The target was a [formate-C-acetyltransferase]-activating enzyme from Eubacteriales Family XII. Incertae Sedis, or possibly one domain of it: MAIRYKSIENERMEDAPFVGALICAHSCAIGCKGCFNQDLKKMPSEVNTASKIVELVLEDPFNKGLILGGLEWSEQPEELIELVQAATQKNLPVIIFTGHTLEAFYEKVPRIKKIEGEIYIKYGGYNEALLEPSKVVYGVKLATSNQGIVLLKATG

The starting design was a 68-residue minibinder: NARERYRRRLKARLLSIRERFLAKFGRPSRLVEEMYEAVENGDYDVDRLIDIGEYALDEYLARREAAQ

The site combined the target's strand residues N10 and E11, nearby M13 and E14, and the stretch from E59 to F62. Binder residues F21, S29, L31, A56 and L57 surrounded target F62, while binder F21, F25 and Y60 lay against target P61. The binder's loop residue R27 formed salt bridges with target E11 and D60. Every structure and outcome here was computed, not measured.

## Mutant 1

With R30→P and G53→I, predicted binding improved greatly. R30, in helix 2, had hydrogen-bonded to the target's N10 backbone but sat near the like charge of target R12. Proline gave up that bond and removed the repulsion, still resting against target E11. In helix 3, isoleucine covered target F62, which glycine had only grazed. Either change could explain the gain, and this mutant became the parent sequence.

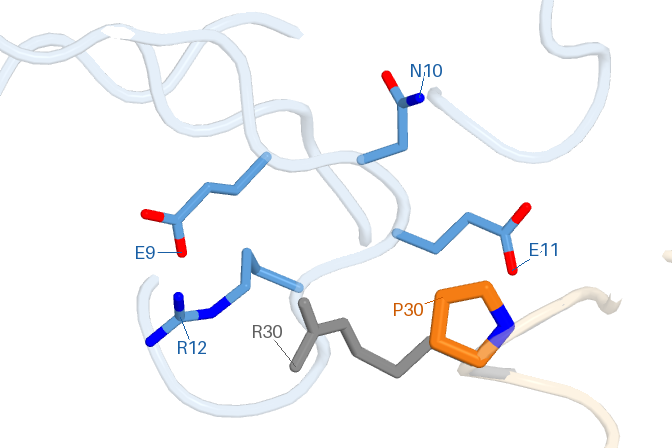
R30→P beside target N10, E11 and R12, with the old side chain gray, the new one orange and target residues blue. Here and below, any dashes link polar atoms that lie close in one sampled model; the text follows the consensus of the predictions, so the two can differ.

## Mutant 2

According to the model, E34→Q with Y60→F likely enhanced binding. Glutamine in helix 2 removed a negative charge near target E14, though contact with target M13 loosened. Phenylalanine in helix 3 lost tyrosine's hydrogen bond to the target's E59 backbone but stayed against E59 and P61, suggesting that the bond was dispensable. Both mutations entered the parent sequence.

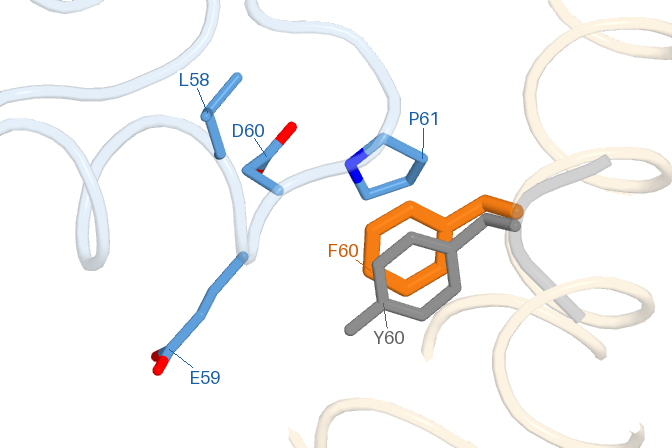
Y60→F beside target E59, D60 and P61.

## Mutant 3

In the F21→R, R27→Y, L57→M mutant, modelled binding was far weaker than in the parent sequence. R21, in helix 1, exchanged nonpolar contact with target P61 and F62 for salt bridges to target E11 and D60. Y27 lost the loop's bridge to D60, while M57 still touched F62. Relocating the charge apparently could not replace the aromatic ring.

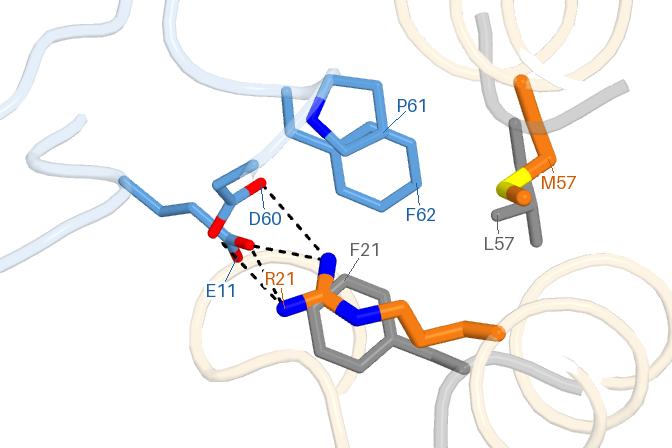
F21→R and L57→M near target E11, D60, P61 and F62.

## Mutant 4

The F25→Y, F60→L mutant was expected to lose much affinity. Y25, in helix 1, kept contact with target P61 and added a hydrogen bond to the target's E59 backbone. The smaller L60 reached P61 but no longer E59. Lost coverage or a poorly suited hydroxyl may have been responsible.

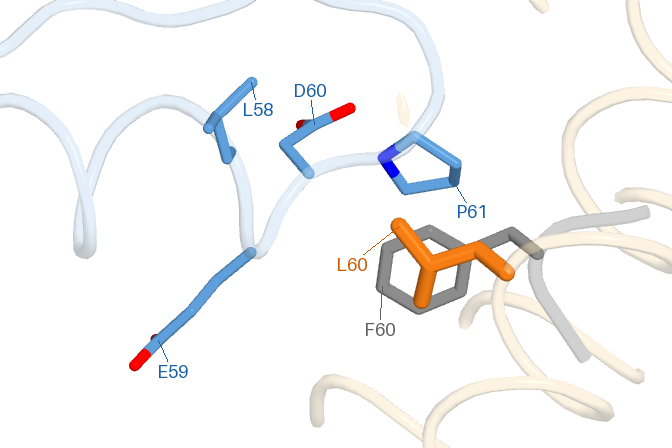
F60→L beside target E59, D60 and P61.

## Mutant 5

With F21→W, L57→Y and F60→V, predicted binding suffered badly. The original residues had covered target E59, P61 and F62. The mutant could not be placed reliably, so its contacts were unknown, but enlarging two side chains and shrinking another plausibly spoiled the fit.

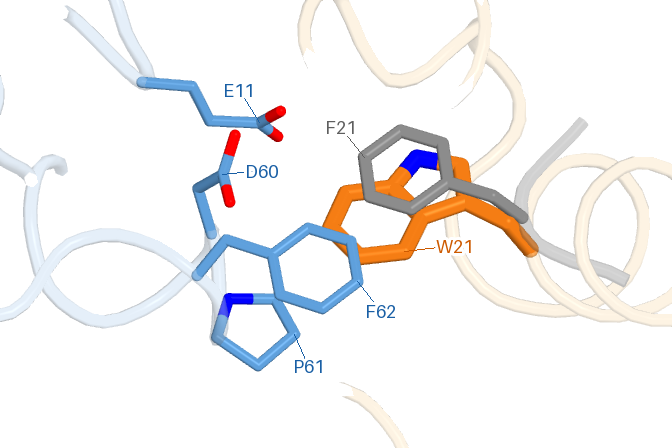
F21→W near target E11, D60, P61 and F62.

## Mutant 6

The model indicated that F21→A with F60→L likely diminished binding sharply. No trustworthy arrangement emerged here either. Both phenylalanines had lain against target P61, and smaller replacements probably left too little nonpolar surface to hold it.

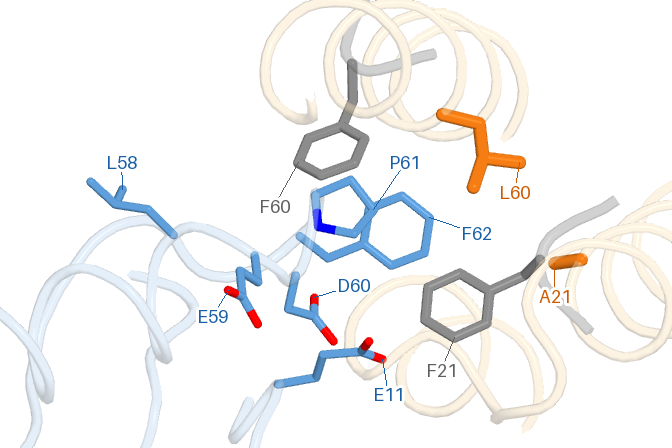
F60→L and F21→A, laid onto the parent sequence's pose, near target E59, P61 and F62.

## Mutant 7

In the R27→H, L31→W, F60→Y mutant, the computed association was much weaker. Histidine, usually uncharged, lost the salt bridge to target D60. W31, in helix 2, kept leucine's contacts with target E11, M13, V19 and F62, and Y60 regained its bond to the target's E59 backbone. The missing bridge was the clearest suspect, though tryptophan's bulk or the hydroxyl could have contributed.

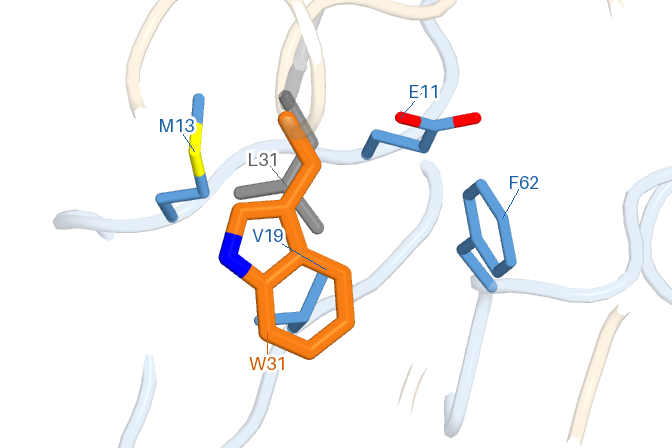
L31→W among target E11, M13, V19 and F62.

## Mutant 8

The F21→W, I53→W mutant was predicted to lose considerable affinity. W21 retained target P61 and F62 and also reached target E11 and D60, while W53 stayed against F62. The contacts did not explain the loss, although two large rings may have crowded the site.

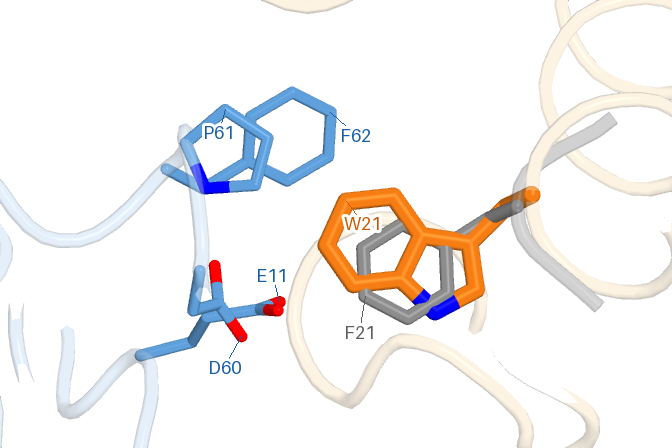
F21→W near target E11, D60, P61 and F62.

## Mutant 9

With L31→I and I53→L, predicted binding was essentially unaffected. I31 lost target F62 but kept target M13, V19 and the backbone hydrogen bond to target E11. L53 still met F62. Similarly sized aliphatic residues seemed acceptable here, but the parent sequence was retained.

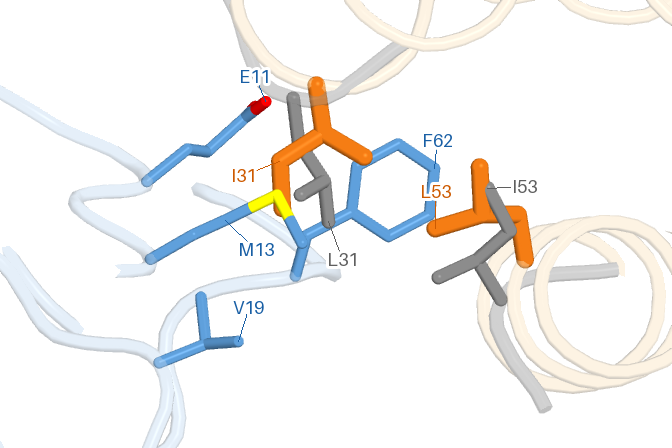
L31→I and I53→L near target E11, M13, V19 and F62.

## Mutant 10

By the model's account, L61→I with R64→K likely had little effect on binding. Both lay in helix 3, where only R64 had brushed the target, at L58 and E59. Neither replacement made lasting contact, consistent with peripheral positions, and neither was kept.

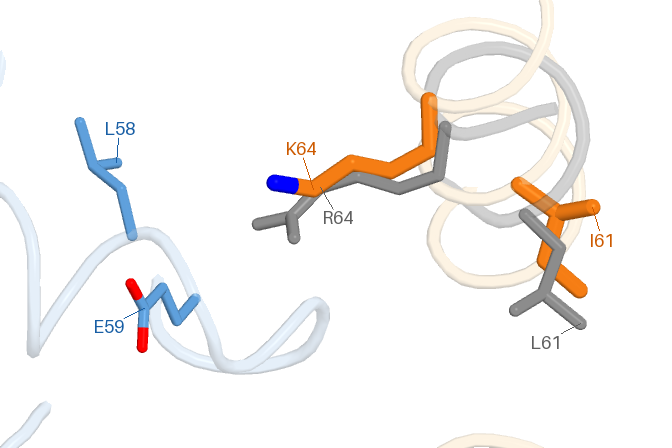
R64→K and L61→I near target L58 and E59.

## Mutant 11

In the V32→Y, A56→R, L57→H mutant, modelled binding was far weaker. A56 and L57 had sat against target F62, with V32 at its edge. The new complex was too uncertain to interpret, but larger, more polar groups probably suited that hydrophobic ring poorly.

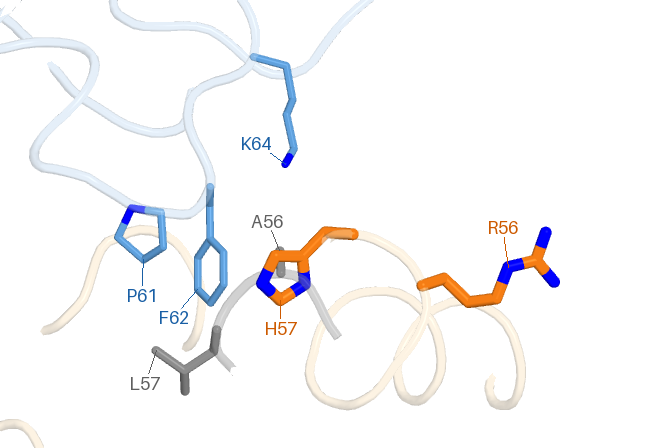
A56→R and L57→H, laid onto the parent sequence's pose, near target P61, F62 and K64.

## Mutant 12

The R27→N, L57→Q mutant was expected to give up much affinity. Neutral N27 lost the salt bridge to target D60, and the binder settled differently, with Q57 touching target M13 and V19 as well as F62. The lost charge or a polar amide in this oily patch may have driven the shift.

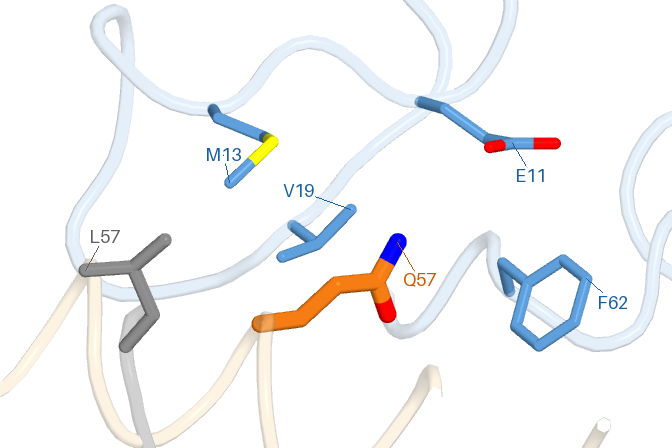
L57→Q near target M13, V19 and F62, with the old binder laid onto the new pose.

## Mutant 13

With F25→Y and V32→A, predicted binding fell steeply. Y25 again bonded to the target's E59 backbone, while A32 lost valine's light touch on target F62. Binder F21 slipped off target P61, and binder A56 off F62. Tyrosine had now accompanied two losses, perhaps by pulling its neighbors out of position, though it was never tested alone.

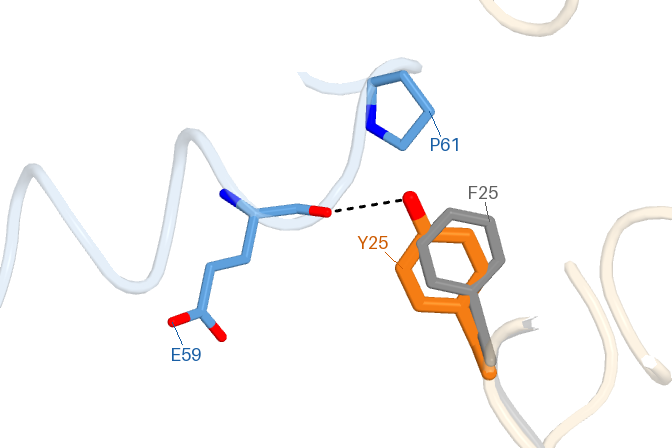
F25→Y beside target E59 and P61.

## Mutant 14

The model suggested that F25→K, P30→W and L49→I together likely weakened binding greatly. K25 left target P61 for a salt bridge and hydrogen bond with target E59. W30 traded proline's close fit against target E11 for a backbone hydrogen bond, and I49, in helix 3, lost a faint contact with target M13. New polar bonds apparently did not repay the lost packing.

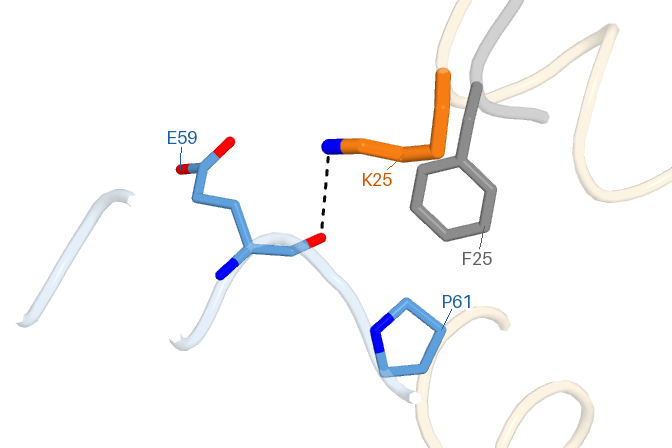
F25→K beside target E59 and P61.

## Mutant 15

In the F25→M, L49→R mutant, computed binding was about as strong as in the parent sequence, which was retained. Methionine preserved contact with target P61, suggesting that position 25 needed a nonpolar side chain but not a ring. R49 lost leucine's marginal contact with target M13 at no evident cost.

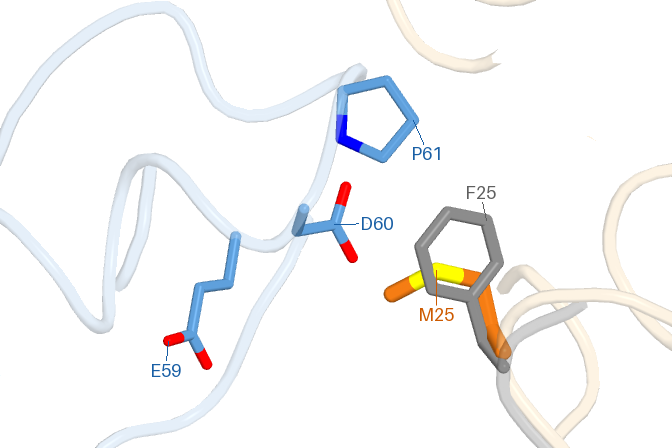
F25→M beside target E59, D60 and P61.

## Mutant 16

The F25→L, Y36→M, I52→D mutant was predicted to gain affinity. Leucine stayed against target P61, and binder I17 in helix 1 came into contact with target F62. Positions 36 and 52, in helices 2 and 3, made no persistent target contact before or after. Leucine may have fitted more comfortably, but indirect effects from the other two could not be excluded. All three were kept.

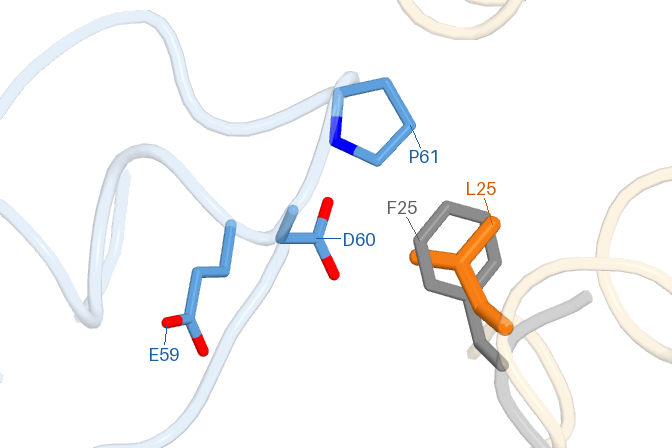
F25→L beside target E59, D60 and P61.

## What the predictions favored

Mutant 16 was the best design overall, with a confidently modelled interface and far better predicted binding than the start. It carried F25→L, R30→P, E34→Q, Y36→M, I52→D, G53→I and Y60→F: NARERYRRRLKARLLSIRERFLAKLGRPSPLVEQMMEAVENGDYDVDRLIDDIEYALDEFLARREAAQ

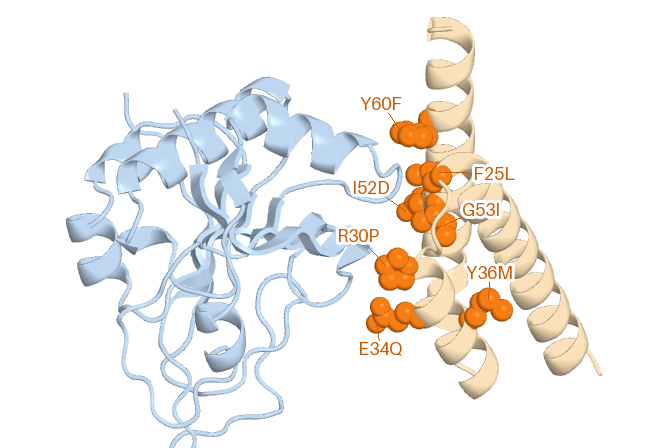
The final complex, with the target pale blue, the binder pale orange and side chains that differ from the start as orange spheres.

The predictions favored a snug hydrophobic cradle for target P61 and F62. On the binder, that meant phenylalanine at 21 and 60, a nonpolar residue such as leucine at 25, and medium aliphatic side chains at 17, 31, 53 and 57. Around the cradle, they favored R27 bridging target E11 and D60, S29 and the backbone of 31 hydrogen-bonding to E11, and neutral residues at 30 and 34, where the starting charges had faced like charges. In the final model, binder Q34 hydrogen-bonded to target E14.

The predictions disfavored replacing F21, R27 or L57, shrinking F60, crowding tryptophan around target F62, and giving position 25 a polar group that reached target E59. Because mutations always came in groups, these preferences remained inferences.